The target is Hemerythrin-like protein, from Rhodospirillales; the sequence shown may be one domain of it.

Target sequence: MNQTNPLPEWTDDLSVNVEIIDEDHQAFFRLAALMNDVTSTPDNDQPYLIETSINILEEYIEGHFLREQKAMAKADYAYLVEHIAAHDAFADRVTRIIQDYRQTGSIEKIGTLAHLVTDWLNNHIRVVDAQYKGILTNANVDDRPLVYMAAGLDTELVS

Starting binder, the first template: MKKSSKKKRRMLEELLDLLYKIAKRYQRYIAEYDPDVDDGELNLEKILKYAKKHFSPEKYKRVEKYFREIEKLEKLLEKI

In silico complex, binder last:
């Protein structure tokens, strides 16, 4: 029986009072829990479920970070550059773990990824995202589907 | 249903629910431009038809991928 650290879960005190951002954050926690369950459940479909979960995670990382960053930019948020750097560093760590999994097939790496995502996100929300509470709001955050963030549609709004 | 099959069902349902939430967000926003897309139920084919016509090829590929995954997961769930 694995007795390691429990996977952090969503709690309502993680809310940043912006519905679409809270929904994105909740999806990360749900996805991490799913990935952790998949690693502990040997099955012929396990590789497929892992890869599907990874693809959803990649979509959320790209789209959700762009959603926050776009909103911070529009609000002239003072710590935008630092926030982008934190997002980029995390995305790089995730990418390296995913590449290692795809190269080696090590299921253990997916459990590591689940803990990385939730541990990082729990701290990031409480320490970093909390600073924009009251600045980012339901009124000024783009709540369109992730693909509108990630596929470059928002760059057309510059014109 | 065995314990392992019950756990697999929950994992498939959770993954499907995540994908359905993604698809519902597409439906909500597309319905602002084409109200026929939202007839009270999630309609993946109407979303895909709109995306094929109006999205860039790259964005369309991303939407289509979600629909293929939903279909695969639904079929896996039927086998349990």
């Amino acid at each position: 029986m694995n007795q390691t650290n429990p996977l952090p879960e969503w709690t309502d005190d993680l809310s940043v009072n912006v519905e679409i951002i809270d929904e994105d954050h909740q999806a990360f926690f749900r996805l991490a829990a799913l990935m952790n369950d998949v690693t502990s459940t040997p099955d012929n479909d396990q590789p497929y479920l892992i890869e599907t979960s990874i693809n959803i995670l990649e979509e959320y990382i790209e789209g959700h970070f762009l959603r926050e960053q776009k909103a911070m930019a529009k609000a002239d948020y003072a710590y935008l550059v630092e926030h982008i750097a934190a997002h980029d560093a995390f995305a790089d760590r995730v990418t390296r773990i995913i590449q290692d999994y795809r190269q080696t097939g090590s299921i253990e790496k997916i459990g590591t990824l689940a803990h990385l995502v939730t541990d990082w996100l729990n701290n990031h929300i409480r320490v970093v995202d909390a600073q924009y509470k009251g600045i980012l709001t339901n009124a000024n955050v783009d709540d369109r589907p992730l693909v509108y963030m990630a596929a470059g549609l928002d760059t057309e709004l510059v014109s | 249903m065995k314990k392992s099959s019950k756990k697999k069902r929950r994992m498939l349902e959770e993954l499907l629910d995540l994908l359905y939430k993604i698809a519902k967000r597409y439906q909500r926003y597309i319905a602002e431009y084409d109200p026929d897309v939202d007839d009270g139920e999630l309609n993946l084919e109407k979303i895909l038809k709109y995306a094929k016509k109006h999205f860039s090829p790259e964005k369309y590929k991303r939407v289509e991928k979600y629909f293929r995954e939903i279909e695969k997961l639904e079929k896996l769930l039927e086998k349990i």

Every structure and outcome below is computed: the verdicts rest on predicted interfaces, not on measured affinities.

## Trial 1: positions 8, 19 and 22

The substitutions are Lys8 to Ser, Leu19 to Val and Ile22 to Leu, all on the binder's helix 1. In the template, Lys8 forms salt bridges with target Asp43 and Asp45, Leu19 packs against target Ile56, and Ile22 lies against target Tyr60.

Relative to the template, this triple mutant is predicted to bind far worse, so the template stays. Ser8 keeps only a hydrogen bond to Asp43, while Val19 and Leu22 hold their old contacts. Binder residues Tyr26, Lys59 and Arg62 also lose target Val147. The likeliest reason is the missing positive charge opposite two acids, though the three changes are not separated.

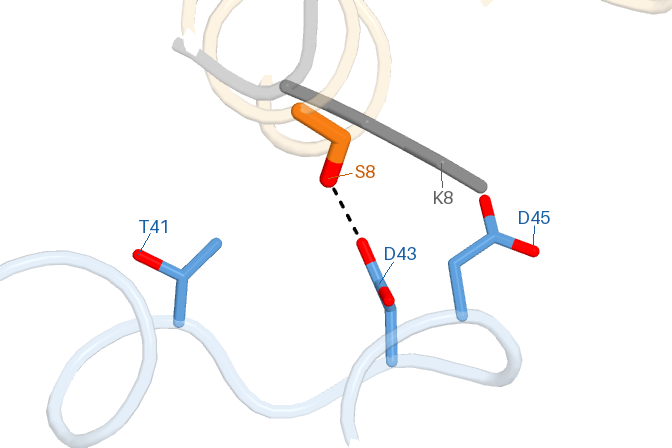
Close-up of Lys8 to Ser, with the old side chain in gray, the new one in orange and target residues Thr41, Asp43 and Asp45 in blue. Here and below, any dashes link polar atoms that lie close in one sampled model; the description keeps to bonds found in a majority of the models.

## Trial 2: positions 15 and 25

Leu15 to Ala and Arg25 to Phe both fall on helix 1. Leu15 packs on target Leu34 and Thr52. Arg25 forms salt bridges with target Glu23 and Asp24, but also sits near the like-charged target Arg67.

The pair of substitutions makes for a weaker binder, by prediction, and the template is kept. Ala15 makes only marginal contact with Leu34, Leu49 and Ile56. Phe25 finds target Pro145 and Leu146, yet the acid pairing is gone. A smaller side chain at 15 and a lost charge at 25 could each contribute; the trial cannot tell them apart.

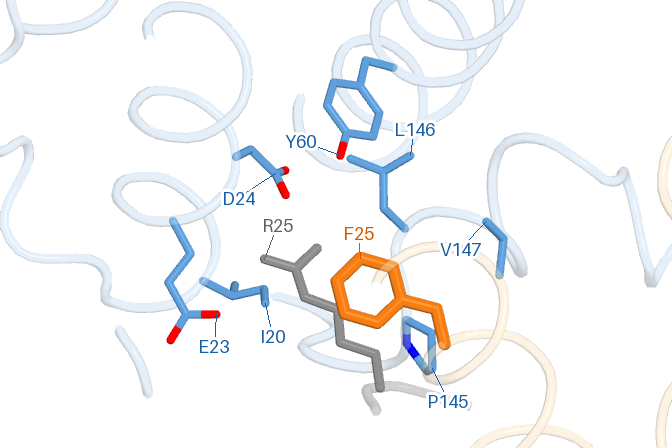
Close-up of Arg25 to Phe, with target residues Ile20, Glu23, Asp24, Tyr60, Pro145, Leu146 and Val147.

## Trial 3: positions 59 and 65

Lys59 to Arg and Lys65 to Arg are both on helix 3. Lys59 packs on target Val147 and Leu153; Lys65 only grazes target Asn55.

The mutant bearing both arginines outperforms the template in the predictions and becomes the new template. Arg59 now forms a salt bridge with target Glu62 and a hydrogen bond to the backbone of Val147, still packing on that residue. Arg65 settles against Asn55. Arginine keeps the positive charge and offers more hydrogen-bonding groups than lysine, which probably helps beside Glu62, although the share owed to each position is unknown.

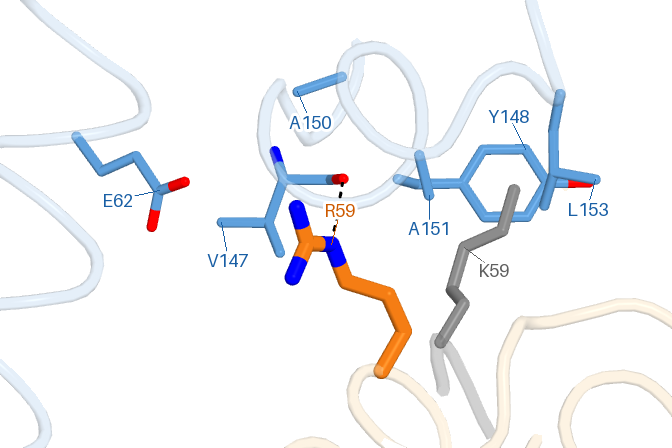
Close-up of Lys59 to Arg, with target residues Glu62, Val147, Tyr148, Ala150, Ala151 and Leu153.

## Trial 4: positions 66 and 69

Tyr66 to Phe and Glu69 to Ala also lie on helix 3. Tyr66 packs on target Asn55 and Glu59 and hydrogen-bonds to Glu59. Glu69 packs on target Thr52 and hydrogen-bonds to Asn55.

Together the substitutions are a predicted gain for binding, and the double mutant is carried forward as the template. Phe66 gives up the hydrogen bond but packs on Asn55, Ile56 and Glu59, while Ala69 has only faint contact with target Tyr48 and Thr52. The contacts explain little of the gain; removing a negative charge from a binder facing many acids may be part of it.

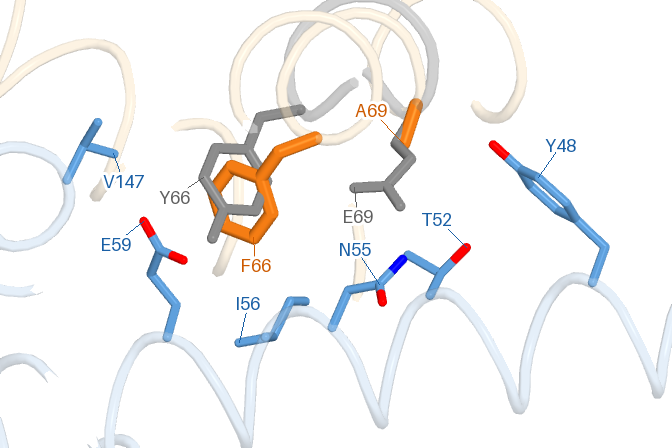
Close-up of Tyr66 to Phe and Glu69 to Ala, with target residues Tyr48, Thr52, Asn55, Ile56, Glu59 and Val147.

## Trial 5: positions 11 and 76

Met11 to Phe is on helix 1 and Leu76 to Ile on helix 3. Met11 packs on target Leu34, Asp37, Val38 and Thr41; Leu76 packs on target Asp45.

Relative to the template, the mutant is predicted to bind about the same, and the template does not change. Phe11 rests on Leu34, Val38 and Leu49, trading the polar neighbors for another leucine. Ile76 still meets Asp45. Both substitutions swap one nonpolar side chain for another, which probably explains the small effect.

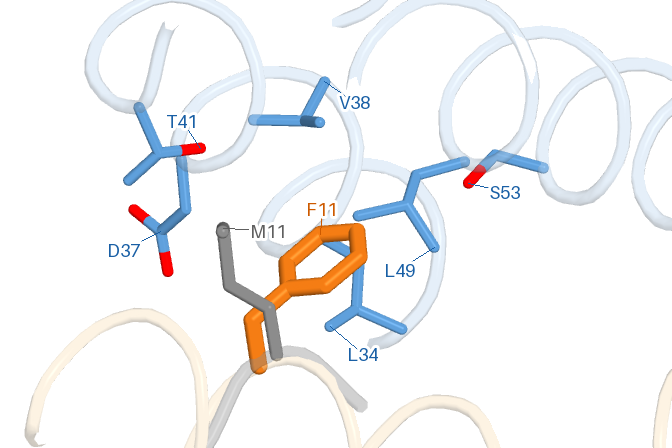
Close-up of Met11 to Phe, with target residues Leu34, Asp37, Val38, Thr41, Leu49 and Ser53.

## Trial 6: positions 50 and 66

Tyr50 to Gln lies on helix 2, where the tyrosine has no lasting target contact. Phe66 to Ala, on helix 3, replaces a ring that packs on target Asn55, Ile56 and Glu59.

These substitutions leave the binder about as good as before, according to the model, so the template remains. Gln50 is as uninvolved as Tyr50 was, and Ala66 has no steady contact at all. The ring's contacts therefore seem to contribute little to the prediction, unless Gln50 offsets their loss in some way the contacts do not show.

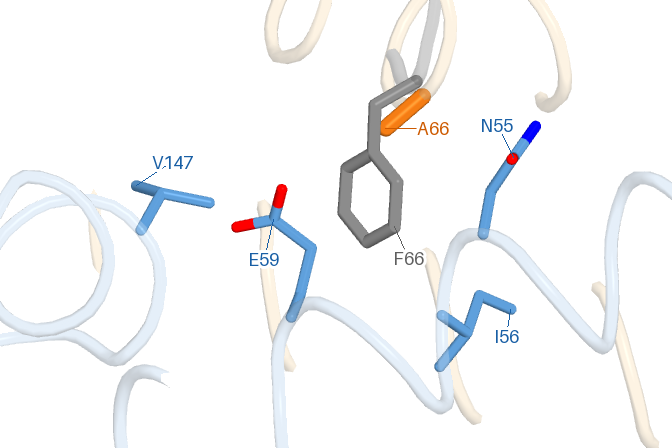
Close-up of Phe66 to Ala, with target residues Asn55, Ile56, Glu59 and Val147.

## Trial 7: positions 8, 14 and 66

Lys8 to Glu and Glu14 to Tyr are on helix 1, Phe66 to Trp on helix 3. Lys8 pairs with target Asp43 and Asp45, Glu14 forms a salt bridge with target Arg30 and packs on Leu34, and Phe66 covers target Asn55, Ile56 and Glu59.

The triple mutant underperforms the template by a wide margin in the predictions and is set aside. Glu8 now places a negative charge near two aspartates. Tyr14 touches Arg30 and Leu34 without the ion pair, and Trp66 keeps Ile56 and Glu59. Charge repulsion at position 8 is a plausible main cause, but it is not isolated.

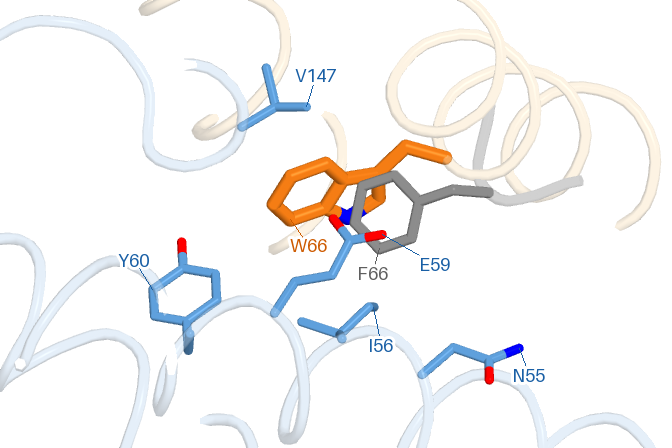
Close-up of Phe66 to Trp, with target residues Asn55, Ile56, Glu59, Tyr60 and Val147.

## Trial 8: positions 66 and 69

Phe66 to Tyr and Ala69 to Gln are neighbors on helix 3. Phe66 packs on target Asn55, Ile56 and Glu59; Ala69 scarcely meets Tyr48 and Thr52.

The double substitution is predicted to be binding-neutral, and the template holds. Tyr66 regains a hydrogen bond to Glu59, and Gln69 packs on Thr52 and hydrogen-bonds to Asn55. Elsewhere, binder Tyr29 loses target Arg144 and Phe55 loses Tyr148. The new polar contacts may simply be balanced by those losses.

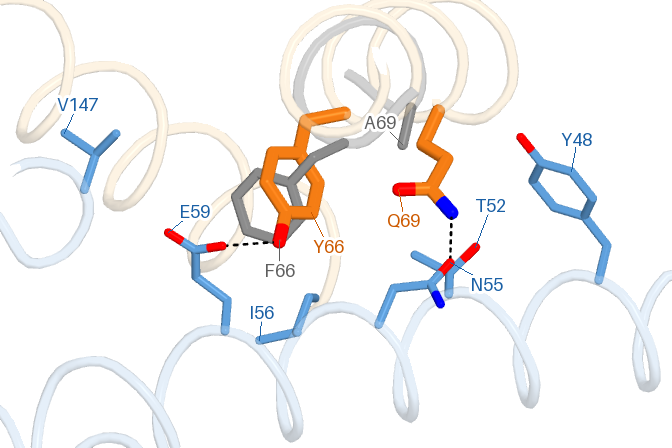
Close-up of Phe66 to Tyr and Ala69 to Gln, with target residues Tyr48, Thr52, Asn55, Ile56, Glu59 and Val147.

## Trial 9: positions 18, 55 and 66

Leu18 to Asp is on helix 1, Phe55 to Leu in a loop, and Phe66 to Met on helix 3. Leu18 packs on target Ala27, Arg30 and Leu31. Phe55 touches target Val147, Tyr148, Ala151 and Leu153, and Phe66 packs on Asn55, Ile56 and Glu59.

Relative to the template, this mutant is predicted to bind worse; the template is retained. Asp18 gains a salt bridge with Arg30 but drops Leu31, Leu55 keeps only Leu153, and Met66 reaches Ile56, Glu59, Tyr60 and Val147. The binder also shifts in its modelled pose, so blame is hard to assign; lost nonpolar contact at 18 and 55 is a reasonable suspect.

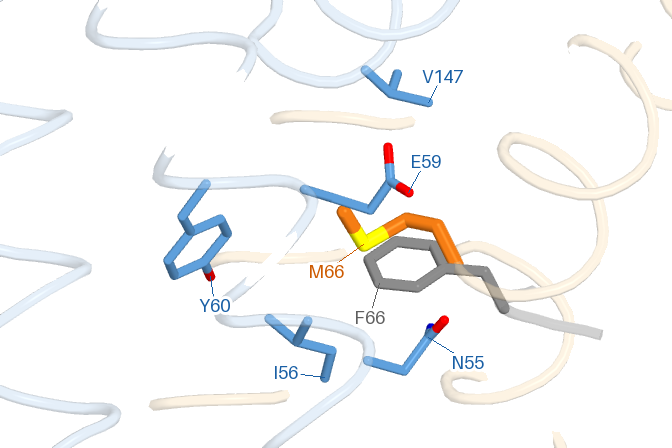
Close-up of Phe66 to Met, with target residues Asn55, Ile56, Glu59, Tyr60 and Val147.

## Trial 10: positions 14 and 73

Glu14 to Leu is on helix 1 and Leu73 to Gln on helix 3. Glu14 pairs with target Arg30 and packs on Leu34; Leu73 packs on target Tyr48.

The two substitutions give a much weaker binder in the computed ranking, and the template stays in place. Leu14 has only slight contact with Leu34, and Gln73 still lies on Tyr48. Binder Arg59 also loses its salt bridge with target Glu59. The lost charge pairing at 14 and the polar group placed on an aromatic ring at 73 are both candidates.

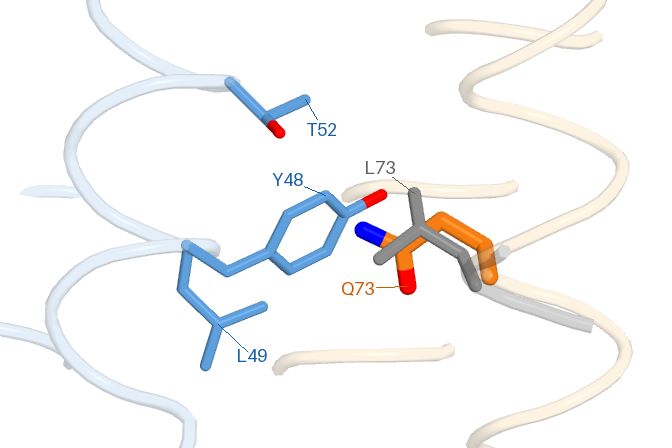
Close-up of Leu73 to Gln, with target residues Tyr48, Leu49 and Thr52.

## Trial 11: positions 18 and 21

Leu18 to Phe and Lys21 to Ser sit about one turn apart on helix 1. Leu18 packs on target Ala27, Arg30 and Leu31, and Lys21 only brushes target Glu23.

The mutant bearing both substitutions performs much like the template in the predictions, so nothing is carried forward. Phe18 spreads over Ala27, Arg30, Leu31, Leu34, Ile56 and Tyr60, while Ser21 touches nothing steadily. Binder Ile22 loses Tyr60 and Phe55 loses Tyr148, which may offset the larger ring's extra contact.

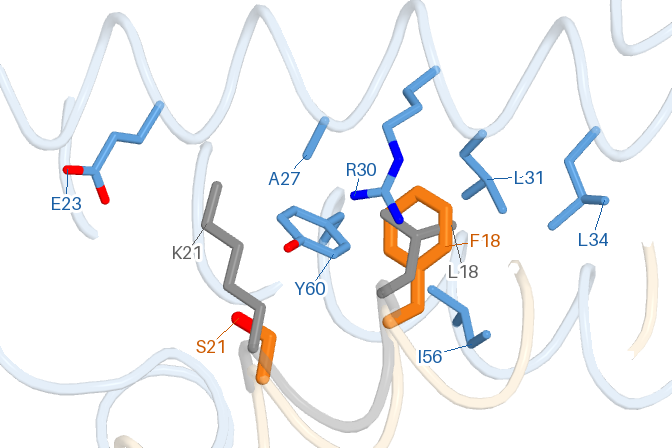
Close-up of Leu18 to Phe and Lys21 to Ser, with target residues Glu23, Ala27, Arg30, Leu31, Leu34, Ile56 and Tyr60.

## Trial 12: positions 66 and 72

Phe66 to Glu and Lys72 to Met are on helix 3. Phe66 packs on target Asn55, Ile56 and Glu59; Lys72 packs on target Tyr48.

The pair is binding-neutral as modelled, and the template is unchanged. Glu66 sits near the like-charged Glu59, and binder Arg62 loses its salt bridge with that residue, whereas Met72 stays on Tyr48. A penalty for the acid would be unsurprising, but none appears, and the contacts do not say why.

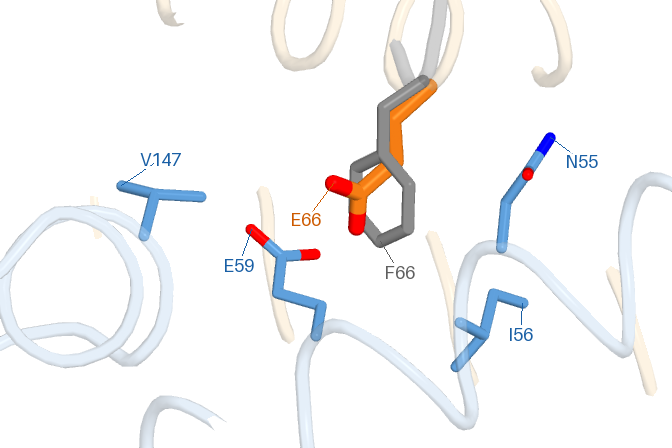
Close-up of Phe66 to Glu, with target residues Asn55, Ile56, Glu59 and Val147.

## Trial 13: positions 14, 17 and 26

Glu14 to Ile, Asp17 to Trp and Tyr26 to Trp all lie on helix 1. Glu14 and Asp17 both form salt bridges with target Arg30, Glu14 also packs on Leu34, and Tyr26 packs on target Pro145.

Relative to the template, the triple mutant is predicted to bind worse, and it is not kept. Ile14 and Trp17 still pack on Arg30, and Trp26 adds Val147 to Pro145. What disappears is both negative charges facing Arg30, the likeliest reason for the predicted decline.

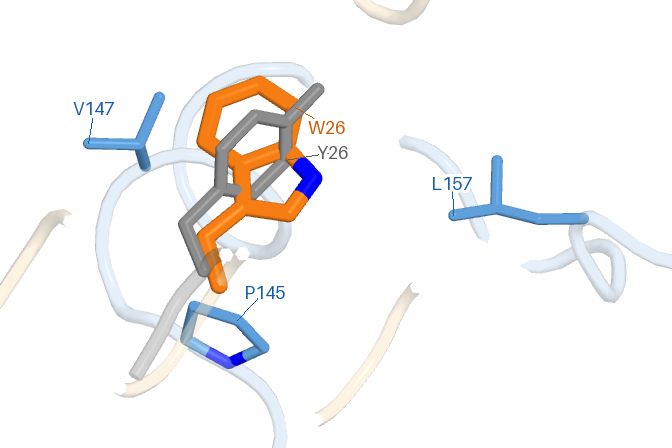
Close-up of Tyr26 to Trp, with target residues Pro145, Val147 and Leu157.

## Trial 14: positions 18, 25 and 28

Leu18 to Phe, Arg25 to Gly and Arg28 to Val are on helix 1. Leu18 packs on target Ala27, Arg30 and Leu31. Arg25 pairs with target Glu23 and packs on Pro145, and Arg28 has no steady target contact.

These substitutions make for a stronger binder, by prediction, and the triple mutant is the new template. Phe18 again reaches Leu34, Ile56 and Tyr60 as well, Gly25 barely meets Pro145 and Val147, and Val28 packs on Pro145 and Tyr148. A nonpolar side chain at 28 probably suits that proline and tyrosine. Phe18 was level beside Ser21, so it cannot be given the credit alone.

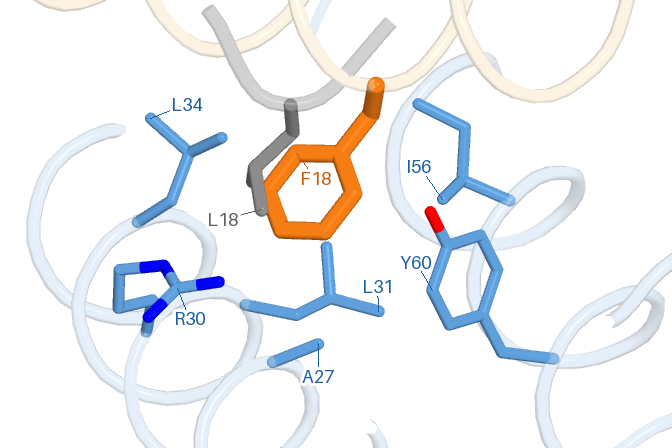
Close-up of Leu18 to Phe, with target residues Ala27, Arg30, Leu31, Leu34, Ile56 and Tyr60.

## Trial 15: positions 7 and 62

Lys7 to Arg is on helix 1 and Arg62 to Lys on helix 3. Lys7 packs on target Asp37 and hydrogen-bonds to Thr41; Arg62 forms salt bridges with target Glu59 and Glu62.

The double mutant performs about like the template in the predictions, which therefore stays. Arg7 packs on Thr41, and Lys62 keeps Glu62 but not Glu59. Each substitution preserves the positive charge, which probably accounts for the level result.

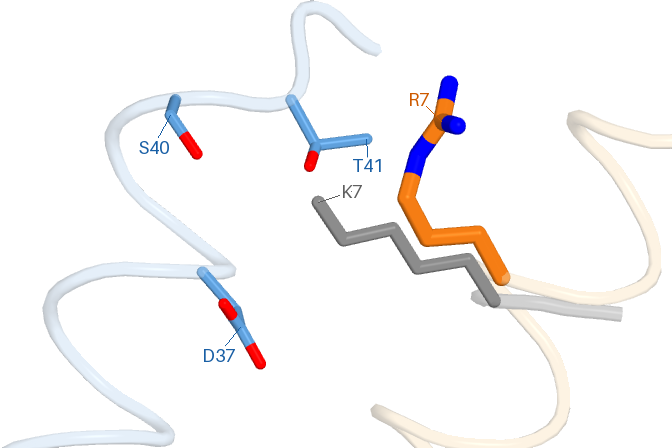
Close-up of Lys7 to Arg, with target residues Asp37, Ser40 and Thr41.

## Trial 16: positions 2, 7 and 78

Lys2 to Ser lies in the loop before helix 1, Lys7 to Arg on helix 1 and Glu78 to Lys on helix 3. Lys7 meets target Asp37 and Thr41; Lys2 and Glu78 have no steady contact.

The set is predicted to be binding-neutral, and the template stands. Arg7 again packs on Thr41, and Ser2 and Lys78 remain clear of the target. With charge kept at 7 and the other two sites away from the interface, little change is plausible.

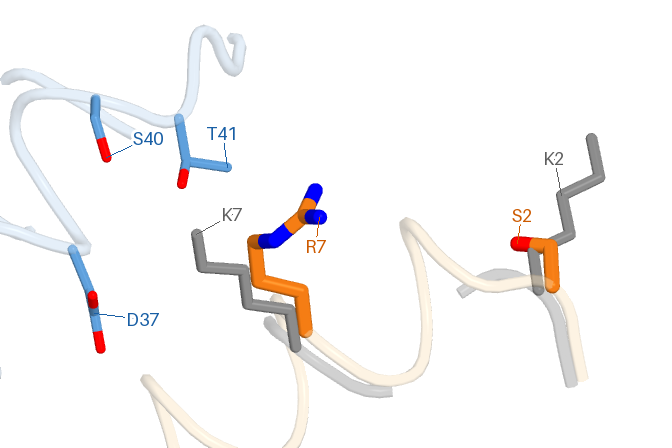
Close-up of Lys7 to Arg and Lys2 to Ser, with target residues Asp37, Ser40 and Thr41.

## Trial 17: positions 11 and 69

Met11 to Ile is on helix 1 and Ala69 to Ser on helix 3. Met11 packs on target Leu34, Asp37, Val38 and Thr41; Ala69 packs on target Tyr48.

Relative to the template, the mutant is predicted to bind about the same, and no substitution is adopted. Ile11 keeps all four of its neighbors, and Ser69 adds a hydrogen bond to Tyr48. Binder Ser56 loses its packing on target Asp154. The similar nonpolar character at 11 fits the even result.

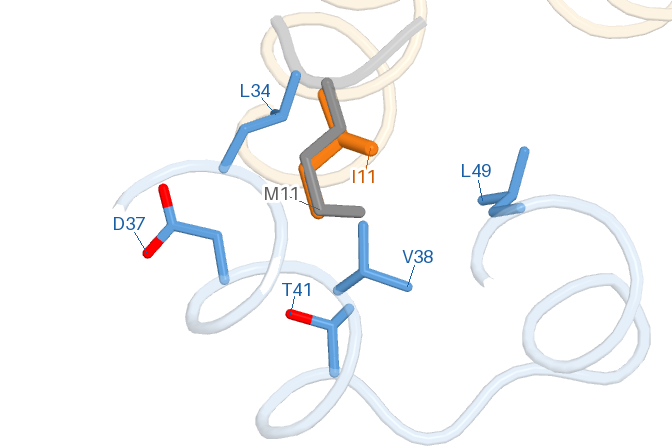
Close-up of Met11 to Ile, with target residues Leu34, Asp37, Val38, Thr41 and Leu49.

## Trial 18: positions 11, 21 and 69

Met11 to Ile and Ala69 to Ser return, joined by Lys21 to Ala on helix 1. Met11 and Ala69 have the contacts just described, while Lys21 sits near the like-charged target Arg30.

The three substitutions leave an equally good binder, as far as the model can tell, and the template is again retained. Ile11 holds its contacts, Ser69 hydrogen-bonds to Tyr48, and Ala21 touches nothing steadily. Removing Lys21 relieves a like-charge contact, but any benefit is too small to show.

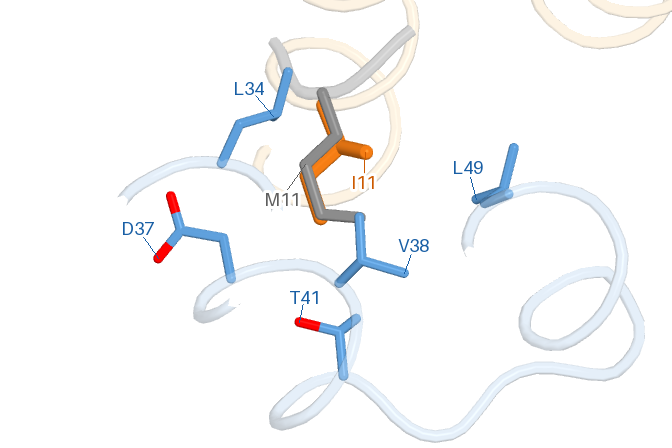
Close-up of Met11 to Ile in the mutant that also carries Lys21 to Ala, with target residues Leu34, Asp37, Val38, Thr41 and Leu49.

## The final template

The best design overall is the mutant from trial 14, predicted to be far better than the first template. It carries Phe18, Gly25, Val28, Arg59, Arg65, Phe66 and Ala69.

Final binder: MKKSSKKKRRMLEELLDFLYKIAKGYQVYIAEYDPDVDDGELNLEKILKYAKKHFSPERYKRVERFFRAIEKLEKLLEKI

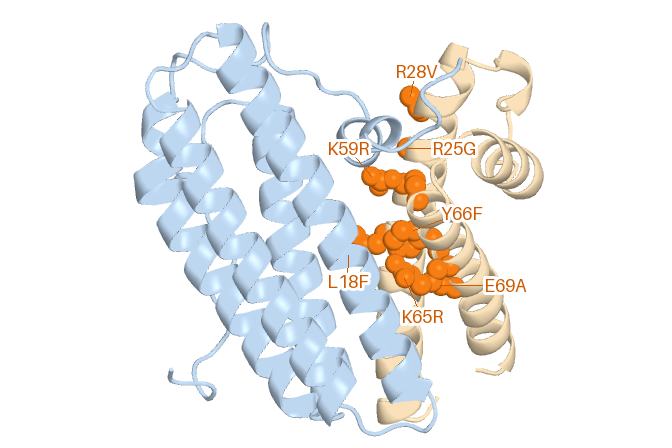
The whole final complex, with the target in pale blue, the binder in pale orange and the side chains that differ from the start shown as orange spheres.

## What this target wants from a binder

The predictions favor positive charge opposite the target's acids. Binder Lys8 faces target Asp43 and Asp45, and both mutants that lose it rank far worse, though always with other changes. Binder Arg59 and Arg62 face target Glu59 and Glu62; Lys62 appears to serve as well, as does Arg7 in place of Lys7.

Along helix 1, nonpolar side chains suit positions 11, 15, 18 and 28. Met, Phe and Ile look interchangeable at 11. Leu or Phe works at 18, and Val28 belongs to the last improvement. Ala15 and Asp18 appear only in mutants predicted to be weaker. Glu14 is best left alone: Tyr, Leu and Ile all occur in losing combinations, although the final model shows it packing on Leu34 without the Arg30 salt bridge, so its role is unsettled.

On helix 3, position 66 is forgiving, with Ala, Tyr and Glu all level with Phe in paired changes. Position 69 accepts Ala, Ser or Gln. Leu73 is safer kept, since Gln73 appears in a mutant predicted to be much weaker.

The things to avoid are an acid near Asp43 and Asp45, the loss of negative charge facing Arg30, and trimmed or polar side chains where helix 1 meets nonpolar target residues. These lessons come from combined substitutions, so they are leads for single-change tests.